Fitting a minibinder to a DUF4476 domain

A protein surface that mixes nonpolar side chains with lysines and backbone polar groups poses a double problem: a binder must displace water from the nonpolar parts without stranding the polar ones. A 67-residue minibinder met this problem on a patch of helix and loop in a DUF4476 domain-containing protein from Flavobacteriaceae. All structures here were predicted, and every verdict on binding came from scoring their interfaces, without any measurement.

The target sequence was: MKILLFLFISVFSFKTSPVVEEVRNQFPEISSEEQADNFIEQLTKDASAEAKSYIAAMNFMKSRFVKNPFTKLKYFKIGKKELDAVILNNPKNIEMRYIRYLMQKQIPGFLNYSDNIEEDFKLLSTQLVESNYNNTFKLKIINNMLLVSNLTDNEKEILTKLETNI

The starting binder was: MSRRRRRLFRRFRRELEGHFSGLDEEDLLEMFENVGSSPENAEEFVSEFLPPELREPLRRILREYRR

Predicted starting complex, target first:
Amino acid sequence: MKILLFLFISVFSFKTSPVVEEVRNQFPEISSEEQADNFIEQLTKDASAEAKSYIAAMNFMKSRFVKNPFTKLKYFKIGKKELDAVILNNPKNIEMRYIRYLMQKQIPGFLNYSDNIEEDFKLLSTQLVESNYNNTFKLKIINNMLLVSNLTDNEKEILTKLETNI
Amino acid sequence: MSRRRRRLFRRFRRELEGHFSGLDEEDLLEMFENVGSSPENAEEFVSEFLPPELREPLRRILREYRR
Repeated sequence: MKILLFLFISVFSFKTSPVVEEVRNQFPEISSEEQADNFIEQLTKDASAEAKSYIAAMNFMKSRFVKNPFTKLKYFKIGKKELDAVILNNPKNIEMRYIRYLMQKQIPGFLNYSDNIEEDFKLLSTQLVESNYNNTFKLKIINNMLLVSNLTDNEKEILTKLETNI
Repeated sequence: MSRRRRRLFRRFRRELEGHFSGLDEEDLLEMFENVGSSPENAEEFVSEFLPPELREPLRRILREYRR
């Protein structure tokens, strides 16, 4: 009896770091370069691969808040390098593929960052429902994907069906 | 790159240098070629990356790139 209670308590101790959890809940809703920089500063202290993926996302999103096109390009190149590297090292990570899908759907076409949209969507559509993420986060992922302005009718249909299965 | 396109690139750079600092010429050339080669890329760049006062001058240069 005592051993079972102790093991049961240990199972309930699974947690992401507070900073990753906060950024996960805020993403993709970032409203300023200052907010993105504050998250990057906090995330840099976290050694996790998830923290690295959100640092990449913050660098991508900083480009929206600057006027200088070369600063925009600089932020894009930093974000791409970071995200591609962390996914290379964690190729089956659903959260990182979701981040890349959102970034590639929204990055301007002349930056030539769109090669993984179909493969990331396929992984998400086939593996998200059965993944180990909690249902609140699964629904957040689906809802954020549904907000993409250039979503195809087929993508909408698939995502809507996935939502009913969470 | 052709002599004509090289002259267009210098105009492109000059317009941007008049408004922005910190330009990396290698990055600027890559951007110029990417946005100059496609009308869709050119318009996306002009409308989403440039402040209003630069839009028509740069649109004109990028149209000339494609001639």

The starting binder could not be placed on the target with confidence. Each variant was built on, and compared with, the best design so far, called the incumbent.

The first variant changed asparagine 41 to tyrosine, in the binder's third helix, and computed binding went up. The complex now had a credible arrangement, with Tyr41 lying against the target's Gly109 and Phe110 and hydrogen bonding to the Gly109 backbone. Glycine leaves its backbone exposed, which plausibly suited a flat ring with a polar tip. This variant became the incumbent.

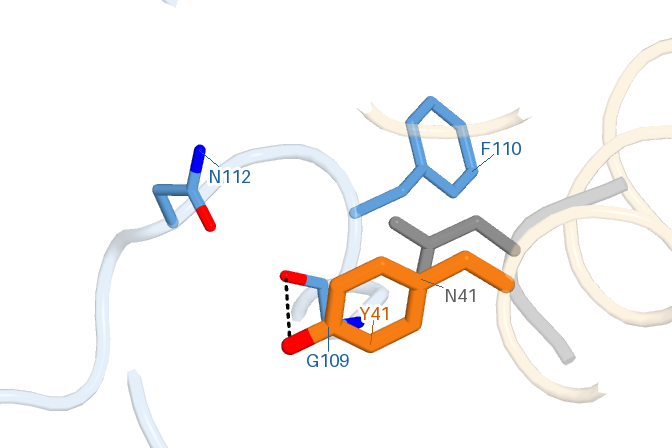
Asparagine 41 to tyrosine near the target's Gly109, Phe110 and Asn112, with the old side chain gray, the new one orange and target residues blue. Throughout, dashed lines are the polar contacts of just the one model drawn; a bond that most other predictions lack is treated as absent in the text.

Two loop substitutions came together, leucine 23 to glutamine and aspartate 24 to isoleucine, and computed binding rose. Gln23 only grazed the target's Phe70, where leucine had packed, but Ile24 settled against the target's Lys74, whereas aspartate had held no lasting contact. The binder's Glu17 reached Phe70, while its Asp27 left the target's Leu73 and Tyr41 lost its hydrogen bond. Isoleucine may have exploited the lysine's hydrocarbon stem, though neither substitution was tested alone. Both were kept.

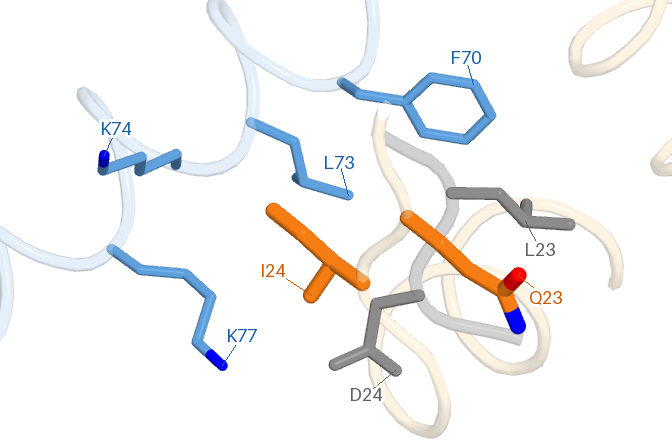
Leucine 23 to glutamine and aspartate 24 to isoleucine, with the target's Phe70, Leu73, Lys74 and Lys77.

Changing phenylalanine 49 to arginine, in the third helix, sent computed binding sharply down. Phe49 had rested among the target's Pro69, Lys72 and Phe110; with arginine, no reliable complex emerged. A positive charge probably fitted badly among nonpolar rings and beside a lysine.

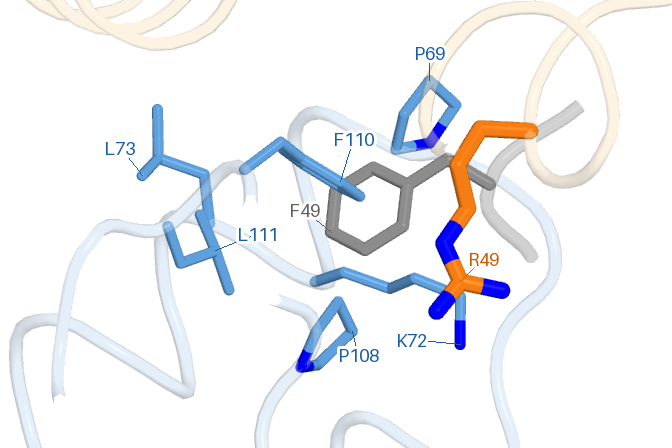
Phenylalanine 49 to arginine, with target residues including Pro69, Lys72 and Phe110.

With phenylalanine 20 to tyrosine, in the loop after the first helix, computed binding fell. Phe20 had covered the target's Lys67, Asn68, Pro69 and Phe70. Tyrosine retained Asn68 and Phe70 and hydrogen bonded to the target's Thr71, while the binder's Leu16 picked up Pro69 and Glu17 lost Phe70. The new bond evidently did not repay the cost of accommodating a hydroxyl.

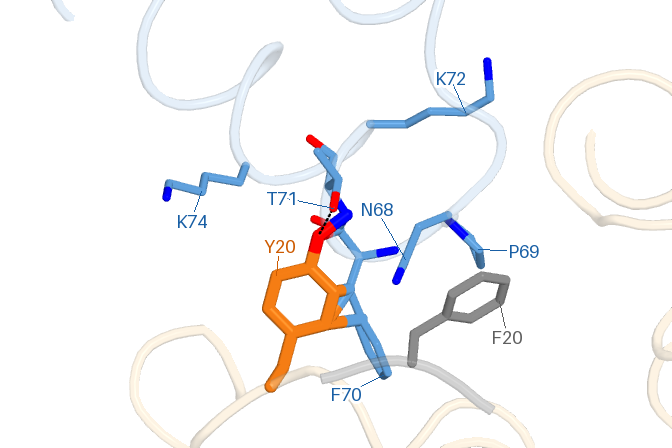
Phenylalanine 20 to tyrosine near the target's Asn68, Pro69, Phe70 and Thr71, with the old binder superposed on the new pose.

Pairing phenylalanine 20 to tyrosine with tyrosine 41 to phenylalanine lowered computed binding greatly. Tyr20 missed the target's Lys67, while Phe41 touched Gly109 and Phe110 just as tyrosine had. The drop exceeded that for Tyr20 alone, hinting that the hydroxyl at 41 was useful, though the contacts did not show why.

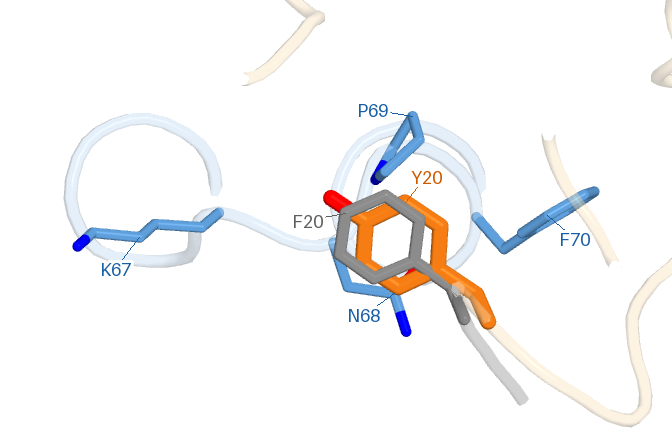
Phenylalanine 20 to tyrosine, one substitution of the pair, beside the target's Lys67, Asn68, Pro69 and Phe70.

Computed binding went far down after glutamate 44 to tyrosine, in the third helix. Both side chains lay against the target's Pro108 and Phe110, but only glutamate hydrogen bonded to the backbone of Gly109 and Phe110. A carboxylate is a good acceptor for exposed backbone NH groups, and losing it was the likely cost. Nearby, the binder's Phe49 shifted from Pro69 to Pro108 and its Asn34 gained packing on Phe110.

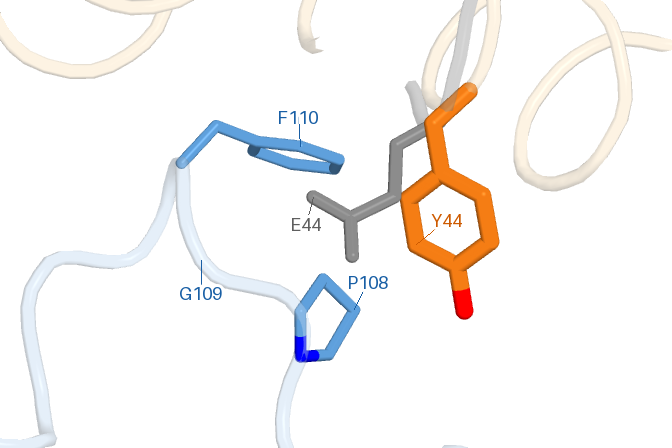
Glutamate 44 to tyrosine, with the target's Pro108, Gly109 and Phe110.

Phenylalanine 20 to leucine brought a steep fall in computed binding. The ring's contacts from the target's Lys67 to Phe70 gave way to a complex too uncertain to interpret. Nonpolar character alone seemed insufficient, perhaps because leucine lacks a broad, flat face.

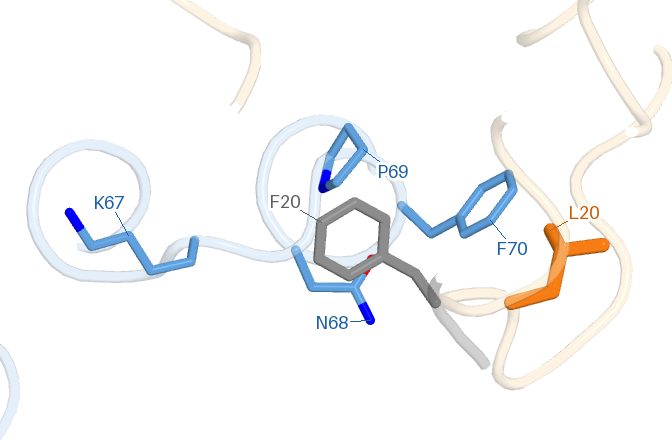
Phenylalanine 20 to leucine, superposed on the earlier design's pose beside the target's Lys67, Asn68, Pro69 and Phe70.

For phenylalanine 20 to asparagine, computed binding dropped a long way. The small amide merely brushed the target's Asn68, abandoning the rest of the stretch the ring had covered. The binder's Leu16, Leu50 and Pro51 came against Pro69, apparently without making up the loss.

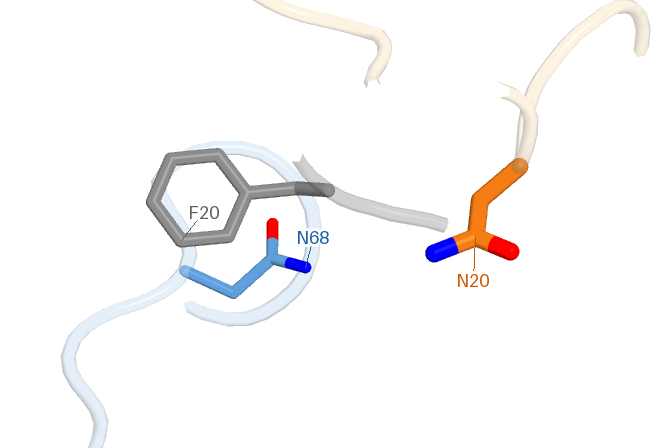
Phenylalanine 20 to asparagine near the target's Asn68, with the old binder superposed on the new pose.

Another variant combined phenylalanine 20 to tyrosine with methionine 31 to alanine, in the second helix, and computed binding declined. Tyr20 kept the phenylalanine's contacts and the binder's Leu16 gained Pro69, but Ala31 fell short of the target's Leu73 and Phe110, which methionine had bridged. Since Tyr20 alone had given a comparable decline, no clear cost could be assigned to alanine.

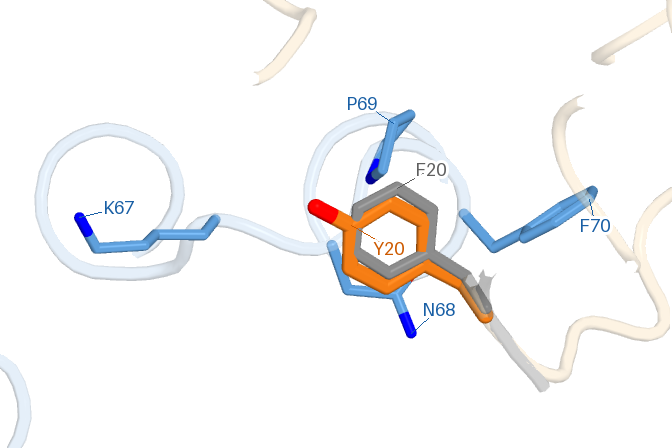
Phenylalanine 20 to tyrosine, one substitution of the pair, with the target's Lys67, Asn68, Pro69 and Phe70.

Leucine 16 to proline, in the first helix, together with tyrosine 41 to isoleucine, drove computed binding far down. Leu16 had lain on the target's Phe70 and Tyr41 on Gly109 and Phe110, but the variant had no dependable placement. Proline could have disrupted the helix, and isoleucine removed a flat ring; their effects could not be separated.

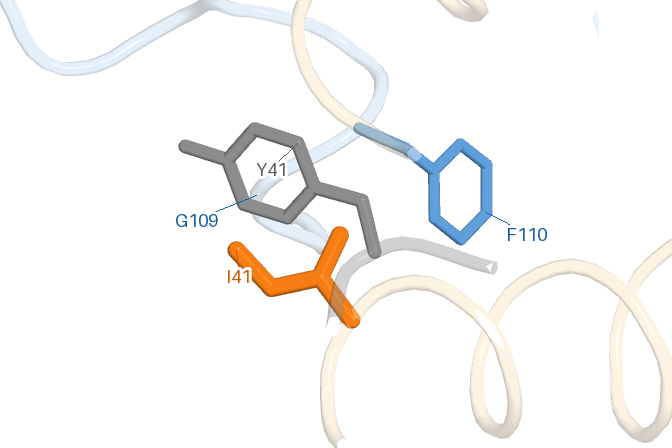
Tyrosine 41 to isoleucine, one substitution of the pair, with the target's Gly109 and Phe110.

When the second helix took asparagine 34 to tyrosine, computed binding fell heavily. Asn34 had hydrogen bonded to the backbone of the target's Phe110. Tyrosine instead packed against Phe110 and Leu111, and the binder's Glu17 lost Phe70. Added nonpolar contact was apparently a poor exchange for a well-placed backbone bond.

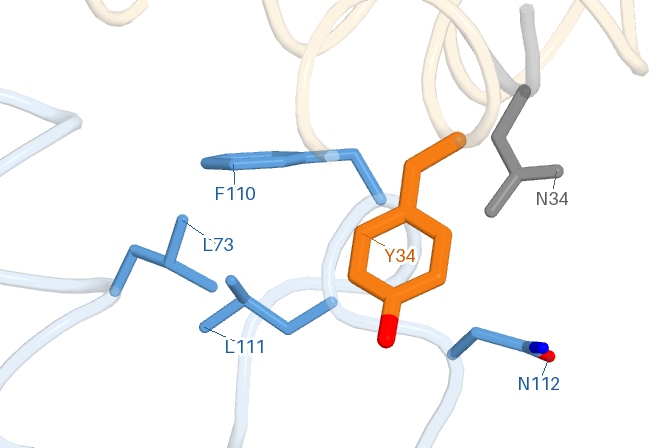
Asparagine 34 to tyrosine, with the target's Leu73, Phe110, Leu111 and Asn112.

Aspartate 27 to isoleucine, also in the second helix, cut computed binding severely. Asp27 had lain against the target's Lys77 and formed a salt bridge with it; the variant could not be confidently placed. That lysine presumably needed a partner for its charge.

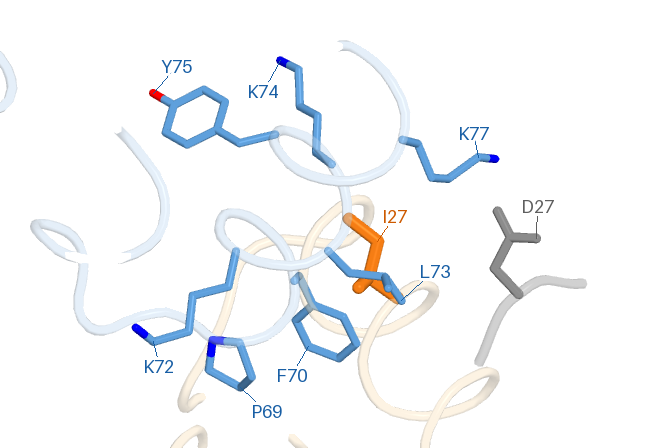
Aspartate 27 to isoleucine, superposed on the earlier design's pose, with target residues including Leu73, Lys74 and Lys77.

A large drop in computed binding followed phenylalanine 20 to asparagine combined with glutamate 44 to glutamine. Asn20 scarcely reached the target's Asn68 and Phe70. Gln44 kept its packing on Pro108 and Phe110 but lost the backbone hydrogen bonds, despite resembling glutamate in shape. New contacts elsewhere, including a hydrogen bond from the binder's Glu30 to the target's Asn112, did not compensate. Asn20 alone had been very damaging, so glutamine's share remained unknown.

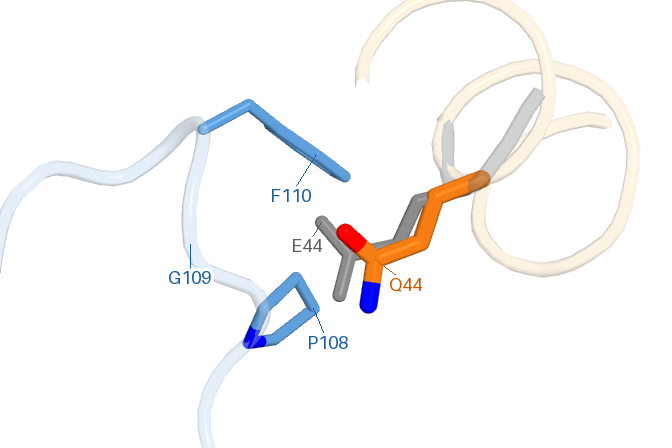
Glutamate 44 to glutamine, one substitution of the pair, with the target's Pro108, Gly109 and Phe110.

Glutamate 48 to leucine, in the third helix, raised computed binding. Glu48 had only skimmed the target's Lys72 and Pro108, whereas leucine packed properly against Pro108. A charge with little to do had been traded for a side chain that likely suited the proline's hydrocarbon ring. This variant became the incumbent.

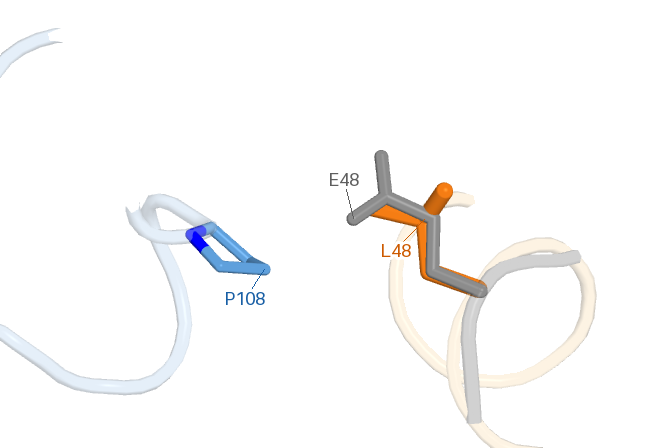
Glutamate 48 to leucine, with the target's Pro108.

Phenylalanine 20 to tyrosine, repeated on this incumbent, took computed binding far down. Either ring touched the target's Asn68, Pro69 and Phe70, but with tyrosine the binder's Glu17 lost Phe70 and the backbone of its Ser21 lost a hydrogen bond to Asn68. The hydroxyl may have disturbed the seating of the surrounding loop.

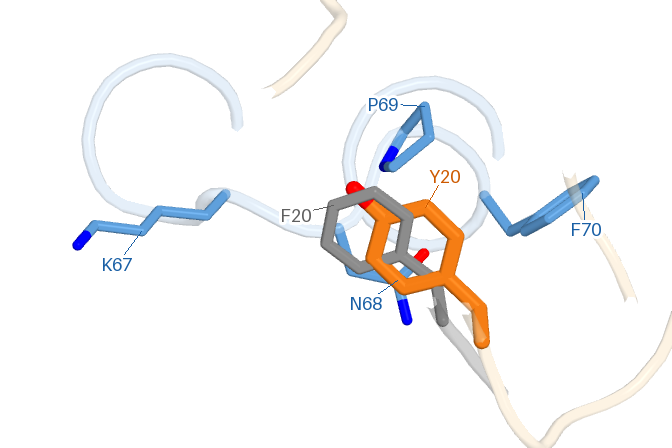
Phenylalanine 20 to tyrosine, with the target's Lys67, Asn68, Pro69 and Phe70.

On changing phenylalanine 49 to tryptophan, computed binding went up. Trp49 preserved the contacts with the target's Pro69, Lys72 and Phe110 and extended to Leu73 and Leu111, and the binder's Met31 also gained Leu111. The larger ring probably filled more of the nonpolar space that arginine had not suited. The substitution was kept.

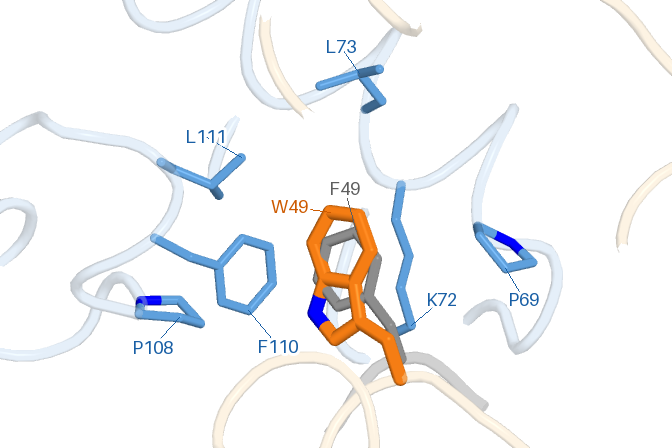
Phenylalanine 49 to tryptophan, with target residues including Pro69, Lys72, Leu73, Phe110 and Leu111.

That variant was the best overall, carrying Gln23, Ile24, Tyr41, Leu48 and Trp49. Its interface was confidently modelled, and its computed binding stood far above that of the starting binder.

Its sequence was: MSRRRRRLFRRFRRELEGHFSGQIEEDLLEMFENVGSSPEYAEEFVSLWLPPELREPLRRILREYRR

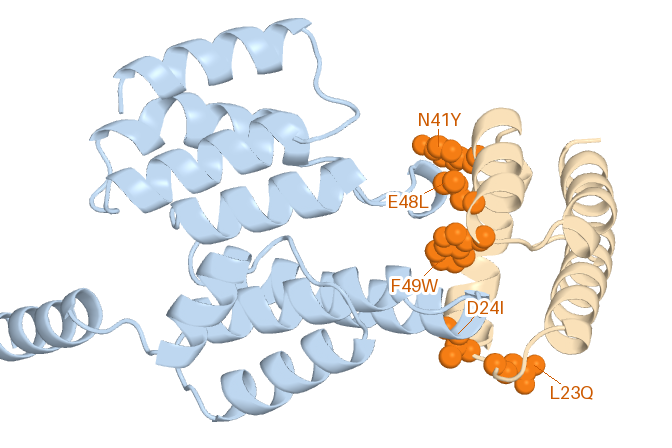
The final complex, with the target pale blue, the binder pale orange and side chains that differ from the start as orange spheres.

The predictions favored a binder that covered the target's Phe70 and Phe110 regions with nonpolar surface while satisfying the polar groups alongside. On the binder, that meant phenylalanine at 20 over Pro69 and Phe70, tryptophan at 49 between Pro69 and Phe110, tyrosine at 41 against Gly109 and leucine at 48 against Pro108. Leu16, Ile24, Leu28, Met31, Val35 and Phe45 added packing, though their individual worth was not established. The favored polar anchors were the binder's Asp27, joined by Glu30, opposite the target's Lys77, and Asn34 and Glu44 on the backbone around Gly109 and Phe110. The predictions argued against a positive charge at 49, against tyrosine, leucine or asparagine at 20, and against trading the anchors at 27, 34 and 44 for extra bulk.